Student: The target is the ATP synthase F1 complex delta/epsilon subunit N-terminal domain-containing protein from Bacteroidota: MTVEIVTPEATLLSGEASQVLVPGSKSPFAMRENHQAIVSSLTPGVVKITRPNGEEVRVRISGNSVVEQHANRVVIVAQEAEMAE

The starting nanobody, numbered sequentially, is: QVQLVESGGGLVQAGGSLRLSCAASGSISSMLSIGWYRQAPGKQRELVAVIFSSGYRYYADSVEGRSTISSDNAKNTVYLQLSSLKPEDTAVYYCNAISSSSGDSGGGEAYWGQGTQVTVSS

Predicted starting complex, target first:
Amino acid sequence: MTVEIVTPEATLLSGEASQVLVPGSKSPFAMRENHQAIVSSLTPGVVKITRPNGEEVRVRISGNSVVEQHANRVVIVAQEAEMAE
Amino acid sequence: QVQLVESGGGLVQAGGSLRLSCAASGSISSMLSIGWYRQAPGKQRELVAVIFSSGYRYYADSVEGRSTISSDNAKNTVYLQLSSLKPEDTAVYYCNAISSSSGDSGGGEAYWGQGTQVTVSS
Repeated sequence: MTVEIVTPEATLLSGEASQVLVPGSKSPFAMRENHQAIVSSLTPGVVKITRPNGEEVRVRISGNSVVEQHANRVVIVAQEAEMAE
Repeated sequence: QVQLVESGGGLVQAGGSLRLSCAASGSISSMLSIGWYRQAPGKQRELVAVIFSSGYRYYADSVEGRSTISSDNAKNTVYLQLSSLKPEDTAVYYCNAISSSSGDSGGGEAYWGQGTQVTVSS
């Protein structure tokens, strides 16, 4: 599964992921390989990306943001995003 | 390299409608997403609507029910229809396209238009 996080200014992150946890507008949810296709709005919060090797990467997003998962591709379009600790 | 040109903005009374166009100099069928953002004076740029390569469409809460994003791939053009316009919809509207990545980082390229002014009077 691939993940991309993009902002108006640039692509912040791109690569392989085994799981992507997002701050969905109603509740946080996780996307994994072969997840049913979904589009959801996101609230400000932290996207947690688990790489296939188990490494975790955190990205803080703010403003109106959206995620699409389709065909094992996750694309997050965020108004603002930065790498988090 | 893709250039985006917005048009269709203007002055409209509250309750009115406008159709914004985003004409691309190249194929839009290869983009991951094409969307519309807006920036009101003194505010940050905010997402309005996105059409994804899958055909899924997303609308910000502020315009849901009052807007429609669509594409015409033969014309390399994306449209944003706005209806029931309110003074708070006054902003510069920008088209954005995000291409597939092909680099070491795997990141895509973002393309922006110059913007088109929408002004809604009460």

Tutor: Every structure and outcome here comes from computer prediction, with no assay behind it.

Student: What do the nanobody swaps G106F and G107K in CDR3 do?

Tutor: Predicted binding is about unchanged, so the baseline stays. G106's backbone hydrogen bond to target S14 disappears, and both new side chains only graze that residue.

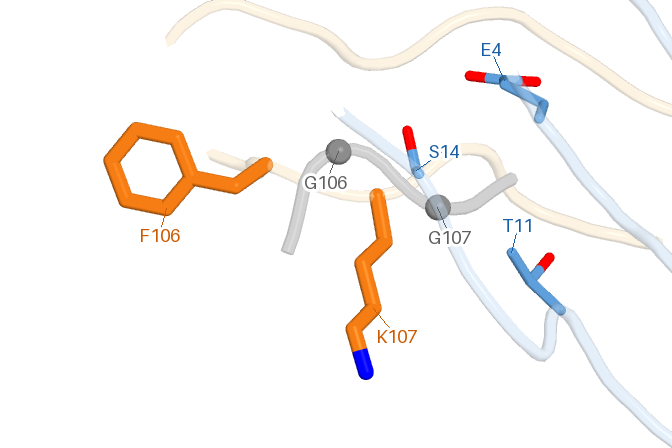
G106F and G107K near target E4, T11 and S14, with old side chains gray, new ones orange and target residues blue. Only one of the repeated predictions is pictured each time, with dashes for its possible hydrogen bonds; the discussion ignores those that don't recur across predictions.

Student: What about G103R and S105G, also in CDR3?

Tutor: This candidate is expected to be a stronger binder and becomes the baseline. Neither position holds a lasting target contact before or after, so contacts don't explain the gain.

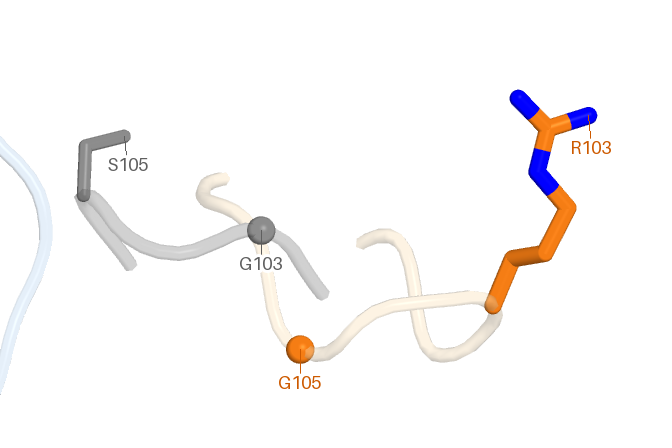
G103R and S105G, overlaid on the new pose, with no target residue close enough to draw.

Student: And V50I in CDR2?

Tutor: It is computed to be neutral and isn't kept. V50 only brushes target V66, while the larger isoleucine rests against target V77. Nanobody Q44 loses its hydrogen bond to target E80, perhaps offsetting that packing.

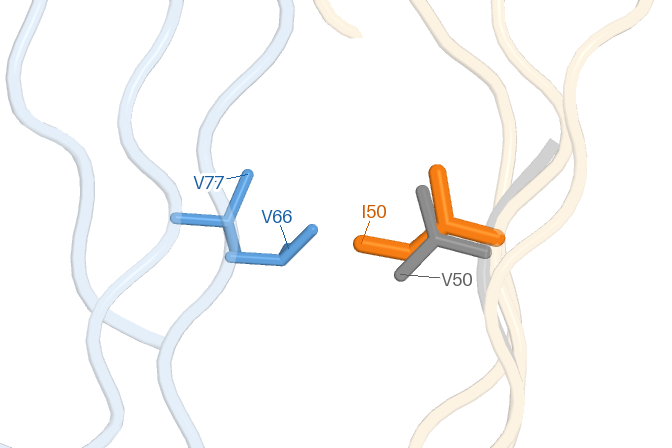
V50I beside target V66 and V77.

Student: How does F52H, nearby in CDR2, fare?

Tutor: It is predicted to bind far worse and is dropped. F52 lies against target V66 and E68, but with histidine the complex has no reliable placement. The smaller, more polar ring probably suits this largely hydrophobic patch poorly.

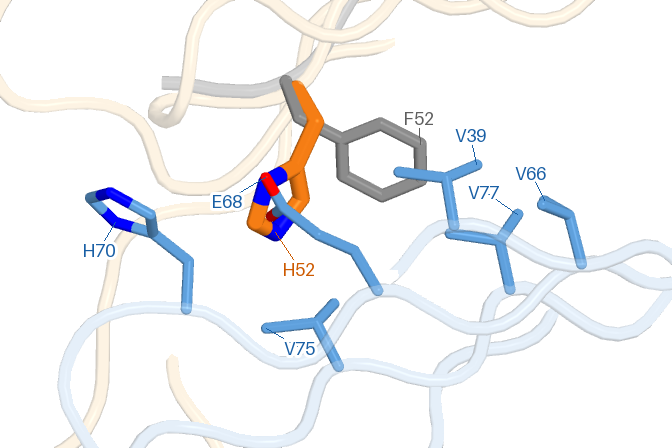
F52H, overlaid on the earlier pose, with target V39, V66, E68, H70, V75 and V77.

Student: Suppose Y58N in CDR2 comes with G108P in CDR3?

Tutor: Expected binding stays much the same, as does the baseline. Y58 presses against target S41 and V66; asparagine hydrogen-bonds to S41 and touches V39 and V66. Proline keeps the backbone bond to target T11 and loses the one to E4, but packs against E4, V6 and T11. These trades may roughly cancel.

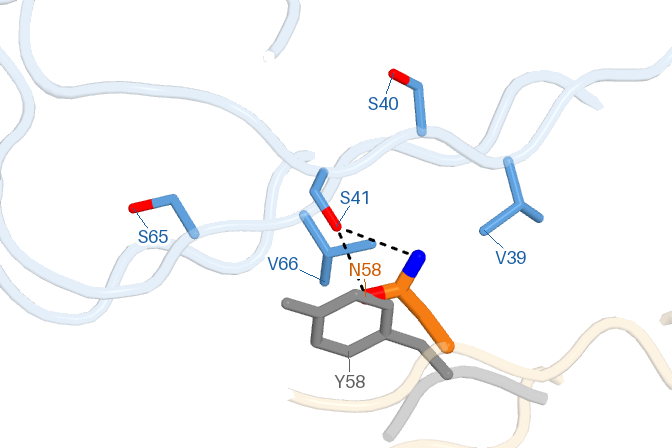
Y58N near target V39, S41 and V66.

Student: What does Y56R do in CDR2?

Tutor: The swap is computed to be favorable and is carried forward. Arginine keeps tyrosine's contact with target V39 and also reaches E68, while nanobody F52 gains target V77. A flexible, positive side chain plausibly suits the acidic neighbor, though no salt bridge appears.

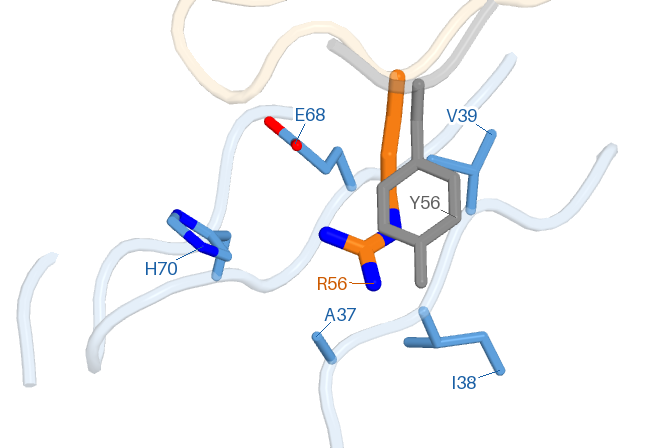
Y56R near target V39, E68 and H70.

Student: Take L32Q in CDR1 with F52V and Y58F.

Tutor: That candidate is expected to be a much weaker binder, so the baseline stands. Glutamine loses leucine's packing against target E4 and R73. Of F52's target partners, V66, E68, V75 and V77, valine retains only V75, while F58 now covers all four. This suggests a shifted pose, but no single swap can be blamed.

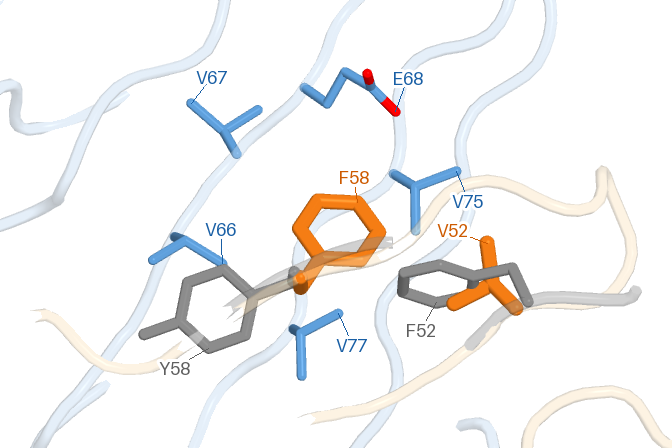
F52V and Y58F, overlaid on the new pose, with target V66, E68, V75 and V77.

Student: How about S33Y in CDR1 and A110Q in CDR3?

Tutor: Together they are predicted to bind far better, giving a new baseline. Serine scarcely reaches target V77, whereas tyrosine spreads across V6, V75 and V77. Alanine just skims target A10, while glutamine hydrogen-bonds to the backbone of target T7. Either the added hydrophobic cover or the polar bond could drive the gain, which comes despite R56 leaving target E68.

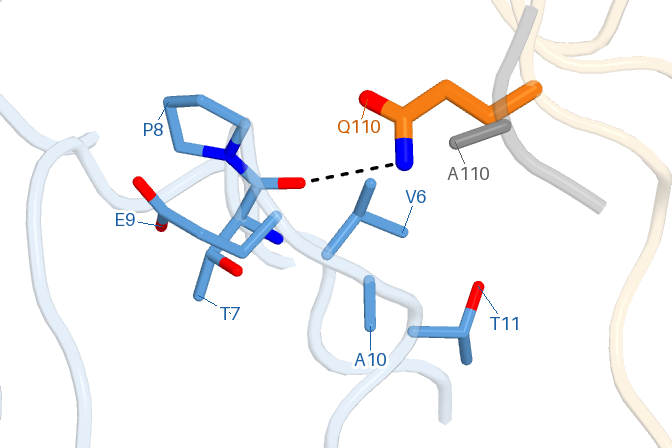
A110Q near target T7, P8, E9 and A10.

Student: What happens with L32F and F52W?

Tutor: The pair is computed to be highly unfavorable and is set aside. F32 touches target R73 as leucine does. Tryptophan keeps most of F52's partners but loses target V39, and nanobody Y33 comes off target V6 and V75. The bulkier rings may crowd it out.

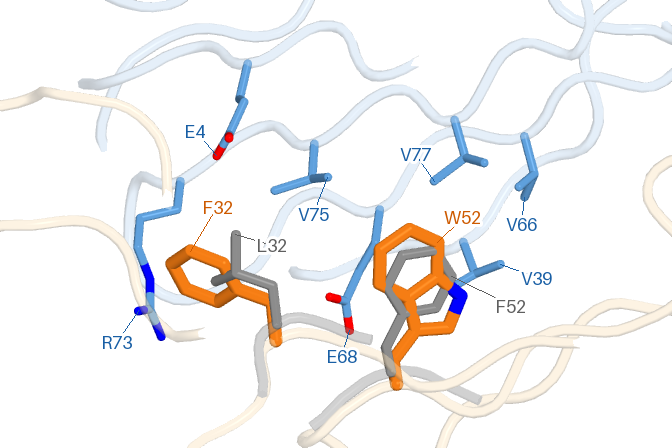
L32F and F52W near target V39, V66, E68, R73, V75 and V77.

Student: And F52L, R56Y and Q110A together?

Tutor: Predicted binding is far worse, and none is kept. Leucine holds target V66 and E68 but loses V39, V75 and V77. Y56 retains target V39 without A37, and A110 touches target E9 in place of bonding to T7's backbone. New polar contacts elsewhere, including a salt bridge from nanobody R45 to target E9, apparently can't compensate.

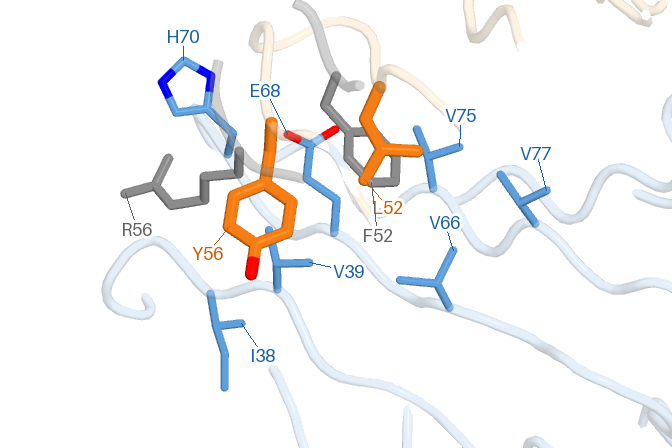
F52L and R56Y near target V39, V66, E68, V75 and V77.

Student: What about F52D with Y58R?

Tutor: A much weaker binder is expected, leaving the baseline in place. The original rings cover the target's valine patch and S41, whereas this candidate has no dependable pose. Burying charge against valines is probably costly, and target E68 could repel the aspartate.

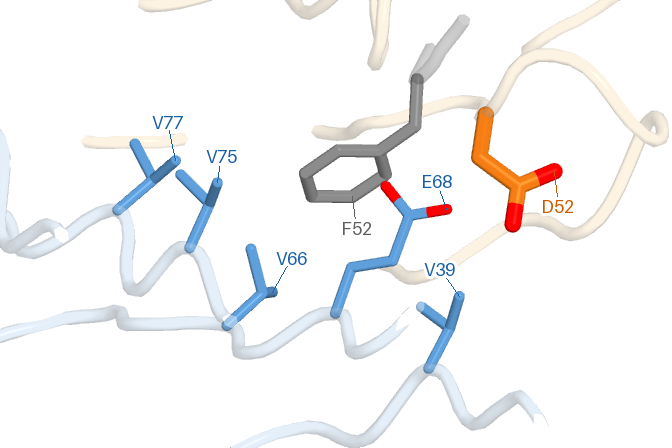
F52D with target V39, V66, E68, V75 and V77.

Student: How do Y33I and R56M compare?

Tutor: They are computed to be unfavorable and aren't adopted. Isoleucine keeps target V75 but gives up V6 and V77. Methionine trades target A37 for I38, E68 and H70 while retaining V39, so touching more residues is no guarantee. Losing the ring, the charge or both may matter.

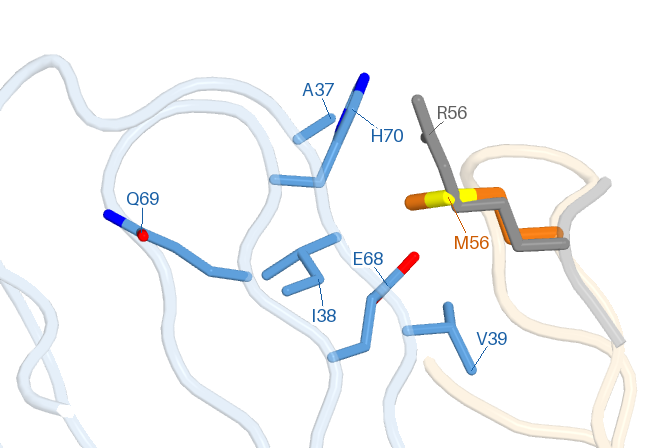
R56M near target A37, I38, V39, E68 and H70.

Student: What comes of S100D, G106L and G107L in CDR3?

Tutor: The candidate is predicted to bind about equally well, so nothing carries over. D100 turns a faint contact with target R73 into a salt bridge, but nanobody L32 loses R73. L107 settles against target S14, while L106 has no persistent partner. If the bridge is exposed, competition from water may limit its value.

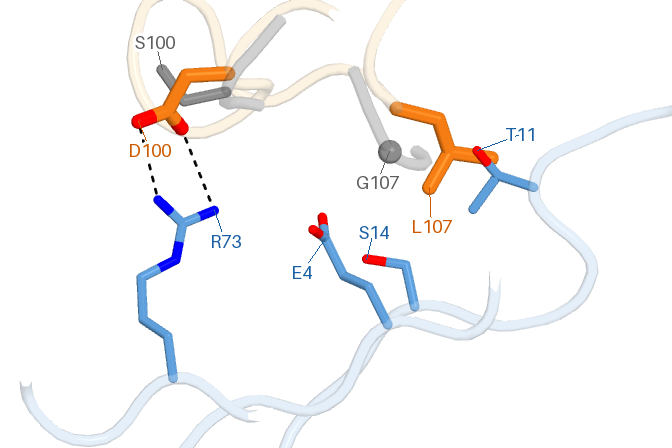
S100D and G107L near target E4, T11, S14 and R73.

Student: And L32T with D104P and G107P?

Tutor: This is expected to be a stronger binder and takes over as the baseline. Position 32 moves from target R73 to V75. Position 104 still has no stable contact, but P107 packs against target T11 and S14, which glycine hardly meets. New backbone hydrogen bonds join nanobody G105 to target G15 and nanobody G108 to target E4. The prolines may steady CDR3, though no swap is isolated.

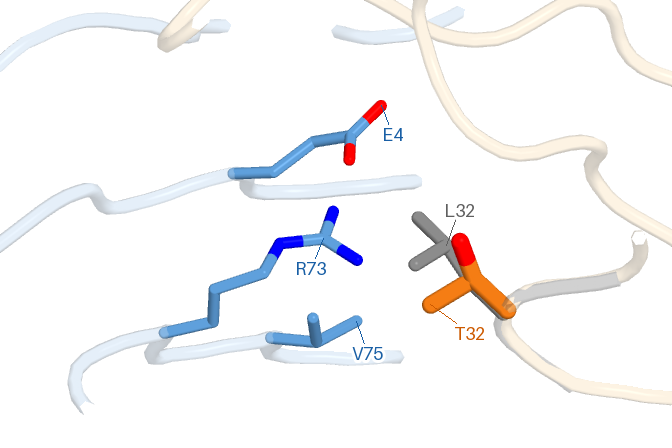
L32T near target E4, R73 and V75.

Student: What do S54H and Y58D do in CDR2?

Tutor: They are predicted to bind worse, so the baseline holds. Histidine still leans on target H70 and now hydrogen-bonds to it, but serine's bond to target E68 is gone. D58 keeps tyrosine's target partners, S41 and V66, adding a hydrogen bond to S41. Nanobody Y33 loses target V75. The lost contacts or the added negative charge could be responsible.

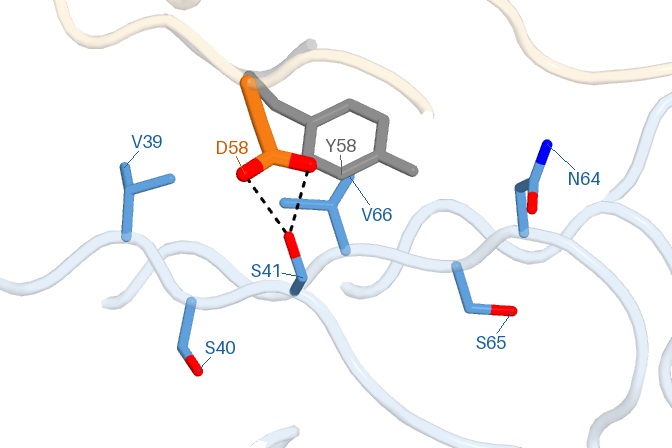
Y58D near target S41, N64 and V66.

Student: How about T32L, F52R and Y58E?

Tutor: The combination is computed to be very unfavorable and is discarded. In the baseline, these positions rest on target V75, the neighboring valines, E68 and S41; afterward, no trustworthy pose emerges. Charge on the hydrophobic patch is again a plausible cause.

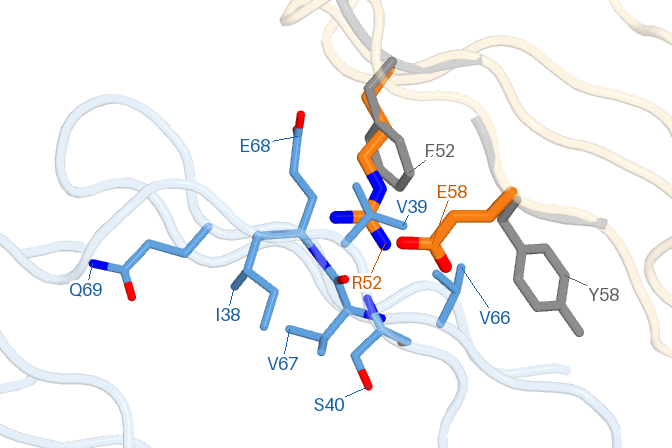
F52R and Y58E, overlaid on the earlier pose, near target V39, V66 and E68.

Student: Which design comes out best overall?

Tutor: The one carrying L32T, S33Y, Y56R, G103R, D104P, S105G, G107P and A110Q. It has a confidently modelled interface and is predicted to bind far better than the start: QVQLVESGGGLVQAGGSLRLSCAASGSISSMTYIGWYRQAPGKQRELVAVIFSSGRRYYADSVEGRSTISSDNAKNTVYLQLSSLKPEDTAVYYCNAISSSSRPGGPGEQYWGQGTQVTVSS

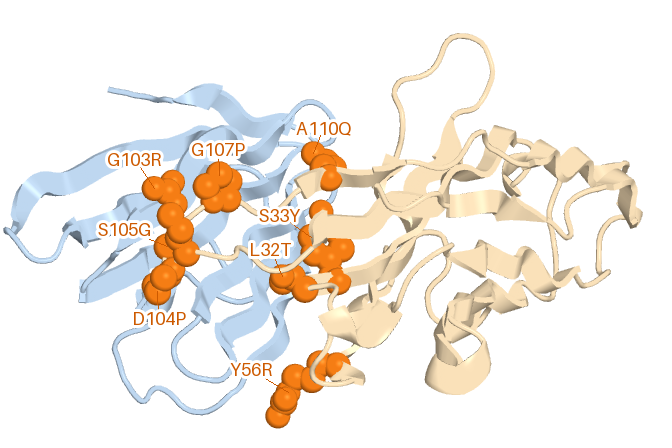
The final complex, target pale blue and nanobody pale orange, with side chains that differ from the start as orange spheres.

Student: So what does this target want from a binder?

Tutor: The predictions favor aromatic cover for its valine-rich strands: nanobody F52 over target V39, V66 and V77, and Y33 over target V6, V75 and V77. Every candidate replacing F52 is predicted to bind far worse, although only histidine appears as a lone swap.

Around that core, they favor arginine over tyrosine at nanobody position 56, a small hydrogen-bonding S54 facing target E68, and Q110 reaching target T7's backbone. Nanobody Y58 covers target S41 and V66, though asparagine seems tolerable there. Framework residues Y37 and W112 hold target P8, while Q44, R45 and L47 add polar bonds. In CDR3, the favored design pairs prolines with backbone bonds to target E4, S14 and G15.

They argue against charge, histidine or a different size at nanobody position 52, and against crowding or shrinking Y33. Large side chains at 106 and 107, or a salt bridge to target R73, bring no predicted gain in these combinations.